An arginine on a strand of large ribosomal subunit protein uL24 from Moorella thermoacetica is the most distinctive residue of the site considered here: its charged tip offers salt bridges and hydrogen bonds, and its long stem offers a packing surface. An 82-residue helical minibinder faces it. All structures and binding effects described below come from computation, not from measurement.

Target sequence: MATPRVHVKKGDTVMVITGKDAGKKGKVLSVEPARGRVVVEGVNIVKRHTRPTQKMPQGGIIEKEAPVASSNVMLFCNKCNRPTRIGRQILADGTKTRVCKKCGEVID

Starting binder: MSHKKFKKKMKDLIEMLEDLNKIFERGPKNPESLKEFIEMYKSFLNDFDNLEKMVDKEKEKRKIRKAKKELKKFIKELEKEQ

Structure prediction before any mutation:
Amino acid sequence: MATPRVHVKKGDTVMVITGKDAGKKGKVLSVEPARGRVVVEGVNIVKRHTRPTQKMPQGGIIEKEAPVASSNVMLFCNKCNRPTRIGRQILADGTKTRVCKKCGEVID
Amino acid sequence: MSHKKFKKKMKDLIEMLEDLNKIFERGPKNPESLKEFIEMYKSFLNDFDNLEKMVDKEKEKRKIRKAKKELKKFIKELEKEQ
Repeated sequence: MATPRVHVKKGDTVMVITGKDAGKKGKVLSVEPARGRVVVEGVNIVKRHTRPTQKMPQGGIIEKEAPVASSNVMLFCNKCNRPTRIGRQILADGTKTRVCKKCGEVID
Repeated sequence: MSHKKFKKKMKDLIEMLEDLNKIFERGPKNPESLKEFIEMYKSFLNDFDNLEKMVDKEKEKRKIRKAKKELKKFIKELEKEQ
């Protein structure tokens, strides 16, 4: 299954690079690799009306992060204090690891 | 450092600035956002300073200093808009 891949992982800090939320930073809350999407804290907040309950008979409005395309975010390197492109470093055993292309810091 | 390594590091820094410029152009222009972008642009001054320390050739140093001067001018223009 040649599915879309996301370049970021849960827990990464990212910055939105386009759209209404451009310039916002947030931690990746989840990834949807099959759809090429990510959910980022504080990004793409949508309002959802909840069903009425006995305690709240009119229902309520909750705000929740909706997914955005992974191509709309860049990894944010805390050491460089900027959005950065992901480079790769090949370890001695031939496996690749993600690094900040600017400073070379390993990103787990 | 070798001239080839200098060219790669300089190219990478310029590409990162271009990426930041695109994000800045597309994002909101409120005072809080502007302050954050100014700090990010200032971090590139530190990067150019560090690169300048790593090169020995005066021609390469002048290239870095020119980029720094242009960036400092841009940052000052942004600070006037605060």

The arginine, R82, initially meets S43, F44 and D47 of binder helix 2. Helix 1 lays L20 and I23 on a hydrophobic patch (target M15, I17 and P83) and pairs E15 and D19 with target R85. Each candidate mutates the template, meaning the best binder so far.

## Candidate 1

With L13Y, K22R and R26K in helix 1, predicted binding is essentially unchanged. The tyrosine reaches target K102, but the new arginine approaches the like-charged target R85, and the lysine keeps contact with target T18 while losing a hydrogen bond to the I17 backbone. Gains and losses may cancel, and the template stays.

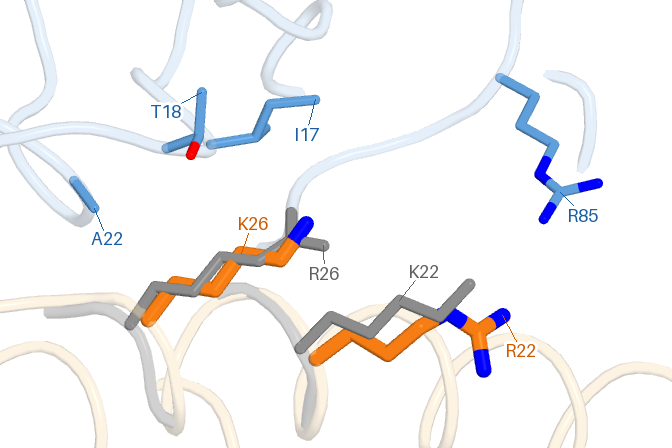
R26K and K22R with target I17, T18, A22 and R85; old side chains are gray, new ones orange and target residues blue. In every panel, a dashed line is a polar contact in that particular model; a bond that most other predictions lack is treated as absent in the text.

## Candidate 2

M40D, in helix 2, is predicted to be severely damaging. The methionine rests on target M15, whereas the aspartate variant cannot be placed reliably, probably because burying a charge against a nonpolar surface is costly.

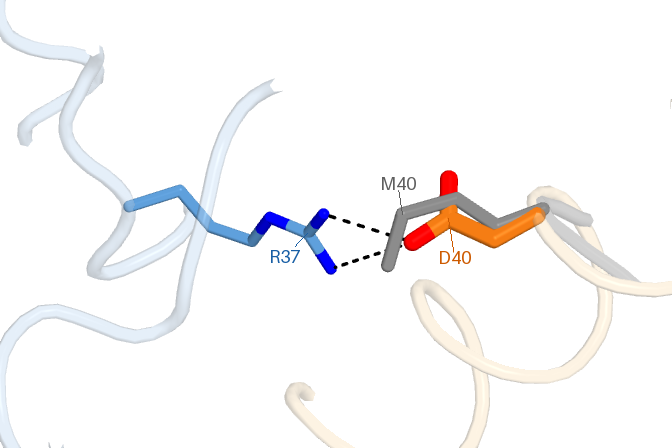
M40D with target R37, the old binder superposed on the new pose.

## Candidate 3

L13Y, R26K and E58K are predicted to be tolerated, without a gain, and are not retained. The tyrosine again meets target K102, while binder K26 only grazes the target loop around T18. Position 58, in helix 3, makes no lasting contact with either charge.

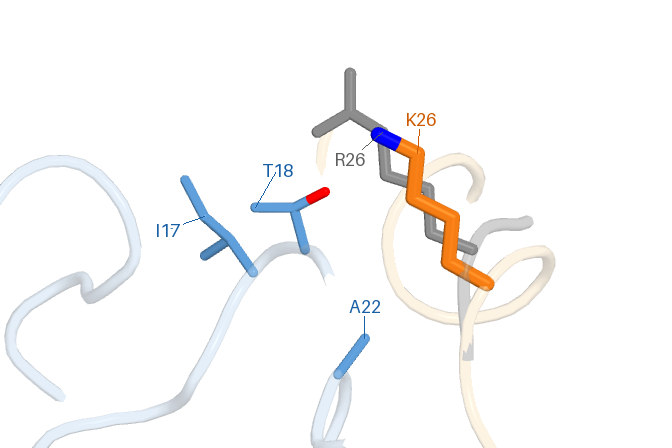
R26K with target I17, T18 and A22.

## Candidate 4

On introducing M16E, I23Y and G27M, predicted affinity falls sharply. In the template, these positions respectively touch target K102, cover the hydrophobic patch and skim target A22. No dependable pose remains; crowding or lost nonpolar contact could be responsible, but the mutations cannot be separated.

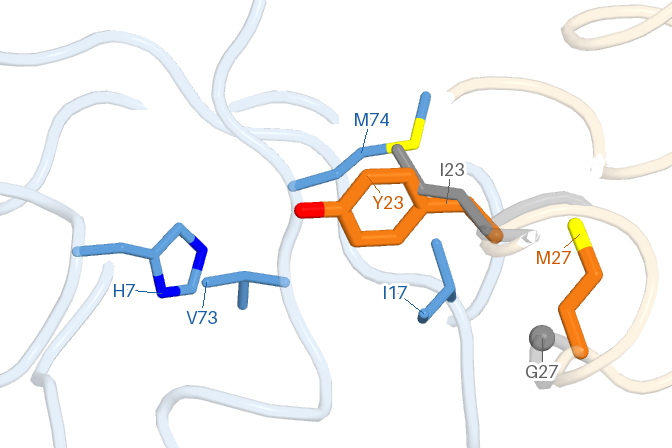
I23Y and G27M with target H7, I17, V73 and M74, the old binder superposed on the new pose.

## Candidate 5

The combination of L20V, G27F and E39H is strongly disfavored by the calculation. The binder's placement becomes uncertain. Valine may be too short to replace leucine against target P83, or phenylalanine too large beside target A22, and the histidine near target N81 may also contribute.

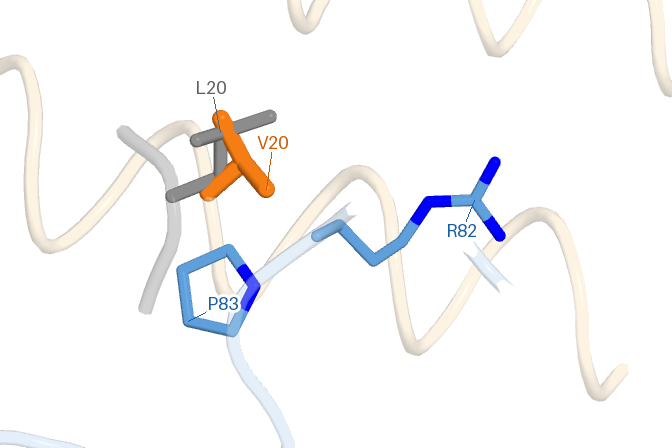
L20V with target R82 and P83.

## Candidate 6

A variant carrying M16W, I23Y and D47G is expected to be a much weaker binder. It enlarges two packing residues of helix 1 and removes the carboxylate that bridges target R82 and K102. Either kind of change could explain its poorly defined pose.

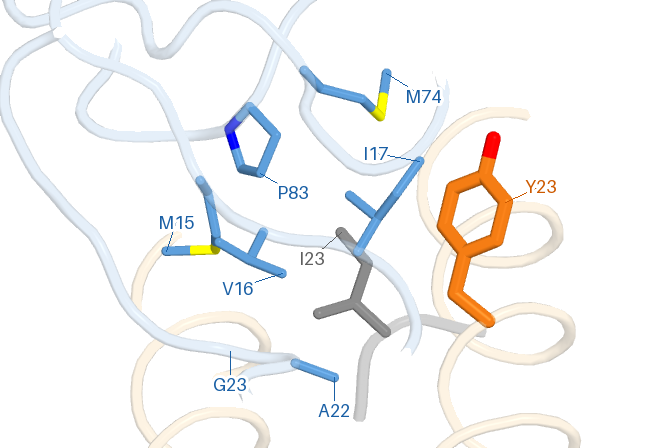
I23Y with target M15, V16, I17, A22, G23, M74 and P83.

## Candidate 7

With D47E alone, predicted binding is greatly reduced. The aspartate in helix 2 forms salt bridges with target R82 and K102, yet glutamate yields no trustworthy complex. Because the charge is conserved, the pairing appears to depend on side-chain length.

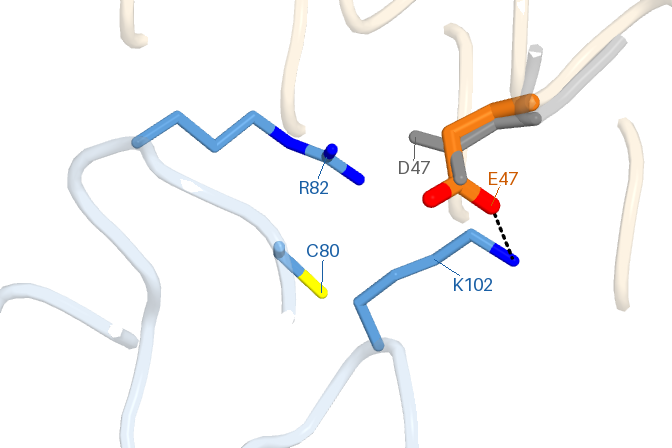
D47E with target C80, R82 and K102.

## Candidate 8

P28F, in the loop after helix 1, leaves predicted affinity about level and is not adopted. Proline only brushes target A22, and phenylalanine finds no steady partner, suggesting a peripheral position.

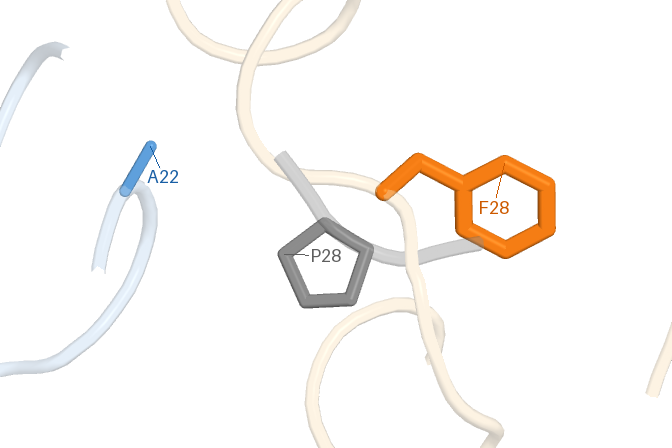
P28F with target A22.

## Candidate 9

Together, L13Y, R26K and F44S are predicted to be advantageous, and all enter the template. The tyrosine lies against target K102 and the lysine against target T18. In helix 2, serine replaces the phenylalanine's packing on target R82 with a hydrogen bond, while binder M16 and S43 now pack against that arginine, S43 giving up its own bond to it. The other two mutations brought no gain in earlier combinations, which points toward F44S without isolating it.

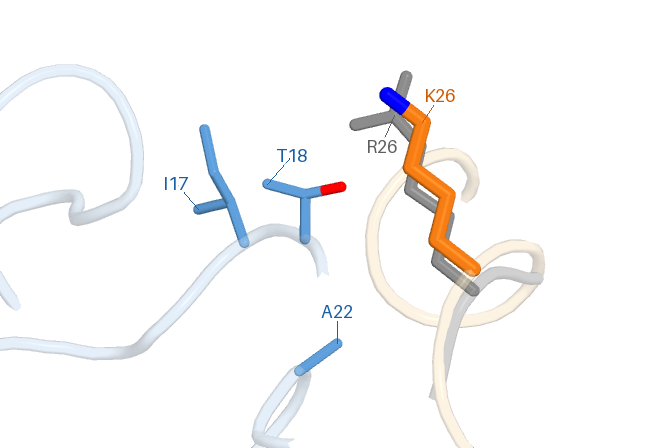
R26K with target I17, T18 and A22.

## Candidate 10

K69R probably lowers predicted affinity and is set aside. Neither side chain at this helix 3 position steadily touches the target. Elsewhere, binder K26 leaves target T18, and binder D12 and K8 approach target K101, but these shifts offer no clear explanation.

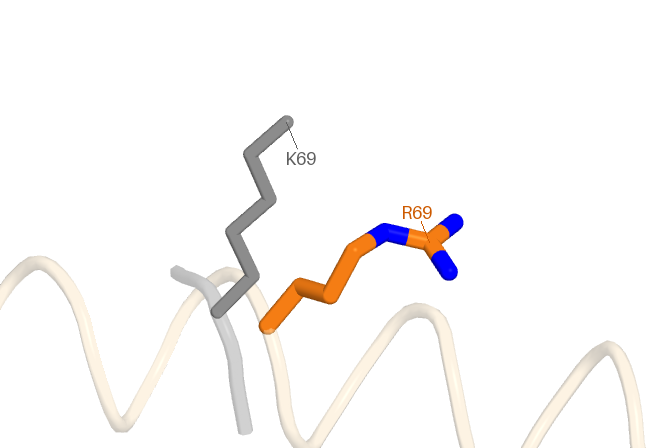
K69R, with no target residue near enough to draw.

## Candidate 11

For D19K, I23Y and S43E, the calculation predicts a large loss of binding. Lysine reverses a charge paired with target R85, tyrosine adds bulk over the hydrophobic patch, and glutamate replaces a serine lodged against target N81 and R82. No reliable pose results, as in both earlier combinations containing I23Y, although that mutation is never tested alone.

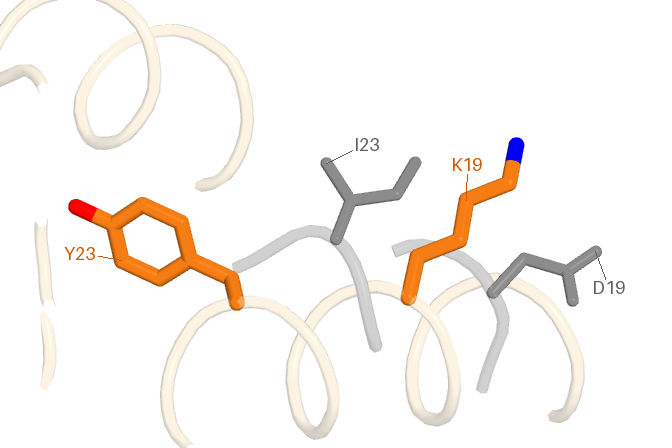
I23Y and D19K, the old binder superposed on the new pose, with no target residue near enough to draw.

## Candidate 12

Y13L, G27A and S44F make little difference to predicted binding, so the template stands. The two reversions loosen contact with target K102 and restore aromatic packing on target R82, while the loop alanine settles on target A22. That contact may offset a loss, or the reversions may simply cost little.

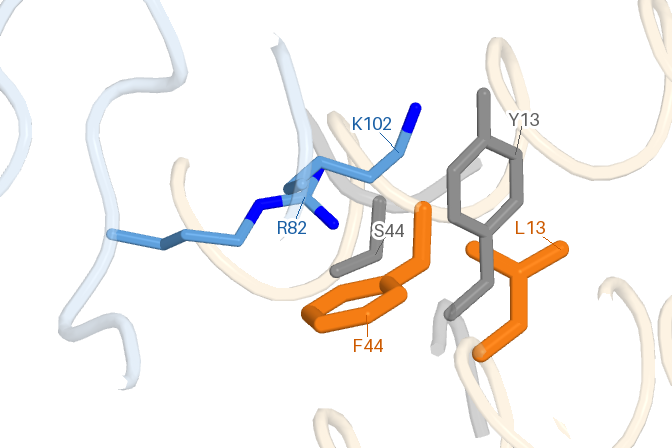
S44F and Y13L with target R82 and K102.

## Candidate 13

S43E by itself is expected to give a far weaker binder. Glutamate keeps the hydrogen bond to target N81 but packs on that residue instead of R82. Despite the neighboring positive charge, this helix 2 position seems to need a small side chain that fits against the arginine.

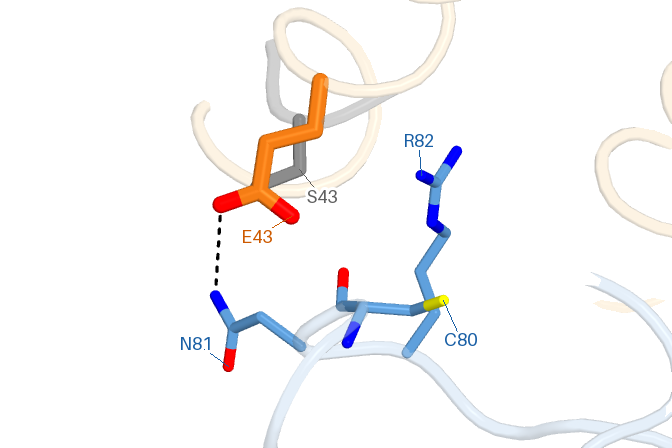
S43E with target C80, N81 and R82.

## Candidate 14

When K22R, G27A and N30D are combined, predicted affinity rises, and all are carried forward. Alanine adds a methyl group against target A22, whereas binder R22 sits near the like-charged target R85 and loop residue 30 remains without a steady contact. Alanine is the most plausible contributor, but it is not isolated, and it gave no net gain in candidate 12.

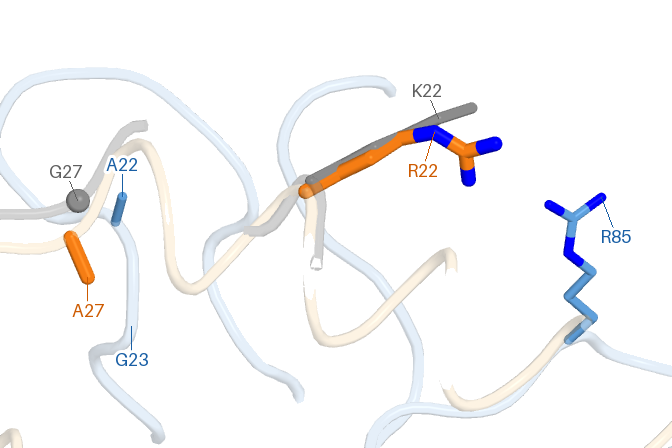
G27A and K22R with target A22, G23 and R85.

## Candidate 15

A27V is heavily disfavored by the calculation. Alanine fits against target A22, but with valine the binder has no well-defined position. The space beside the loop probably admits a methyl group and not a branched side chain.

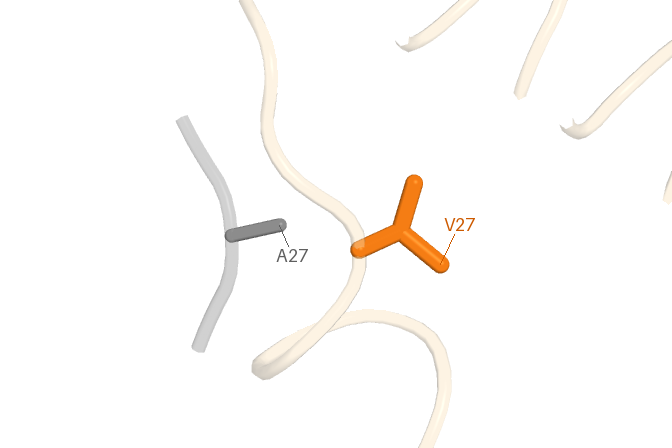
A27V, the old binder superposed on the new pose, with no target residue near enough to draw.

## Candidate 16

With E39S, predicted binding is slightly improved, and the mutation is kept. Glutamate at this helix 2 position hardly reaches target N81, whereas serine hydrogen-bonds to it through both backbone and side chain. A short polar group apparently suits the nearby amide better.

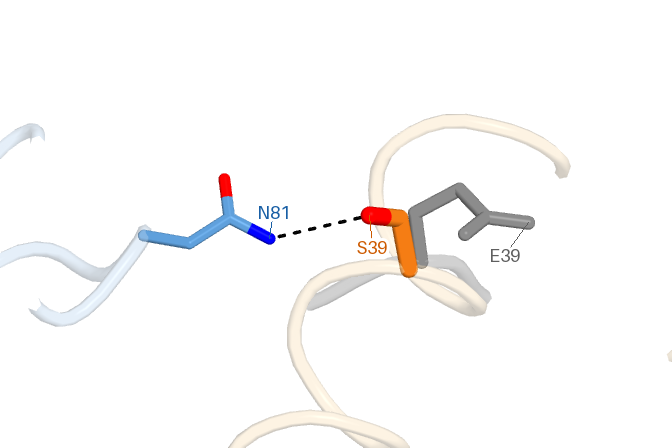
E39S with target N81.

## What the target asks of a binder

Candidate 16 is the best design overall and is expected to be a far stronger binder than the start. It carries L13Y, K22R, R26K, G27A, N30D, E39S and F44S.

Final binder: MSHKKFKKKMKDYIEMLEDLNRIFEKAPKDPESLKEFISMYKSSLNDFDNLEKMVDKEKEKRKIRKAKKELKKFIKELEKEQ

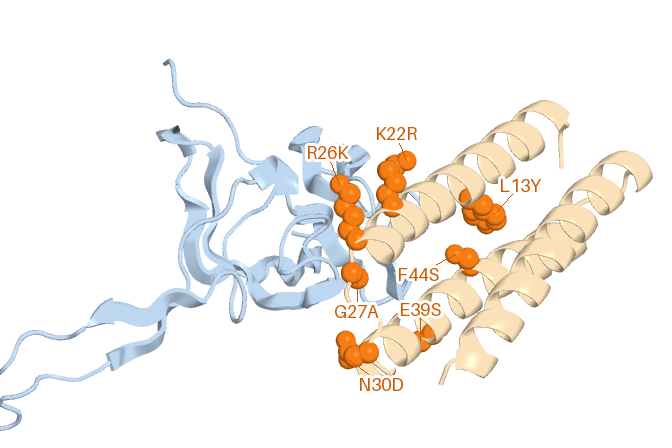
The final complex, with the target pale blue, the binder pale orange and side chains that differ from the start as orange spheres.

The predictions favor a nonpolar center, with binder L20, I23 and M40 covering target M15, I17, F76 and P83, and binder M16 lying against target C80, R82 and K102. Acidic residues meet the target's arginines: binder E15 and D19 pair with R85, and D47 with R82. Around target N81 and R82, small polar side chains are favored, namely serine at binder position 43, modestly at 39 and less certainly at 44. Alanine at binder position 27 suits target A22.

The calculations argue against aspartate at binder position 40, glutamate at 43 or 47 and valine at 27. Tyrosine at 23 and still larger residues at 27 are also suspect, though only from combined mutations. On this basic surface, added negative charge is not enough, and predicted affinity appears to depend on side chains of the appropriate size.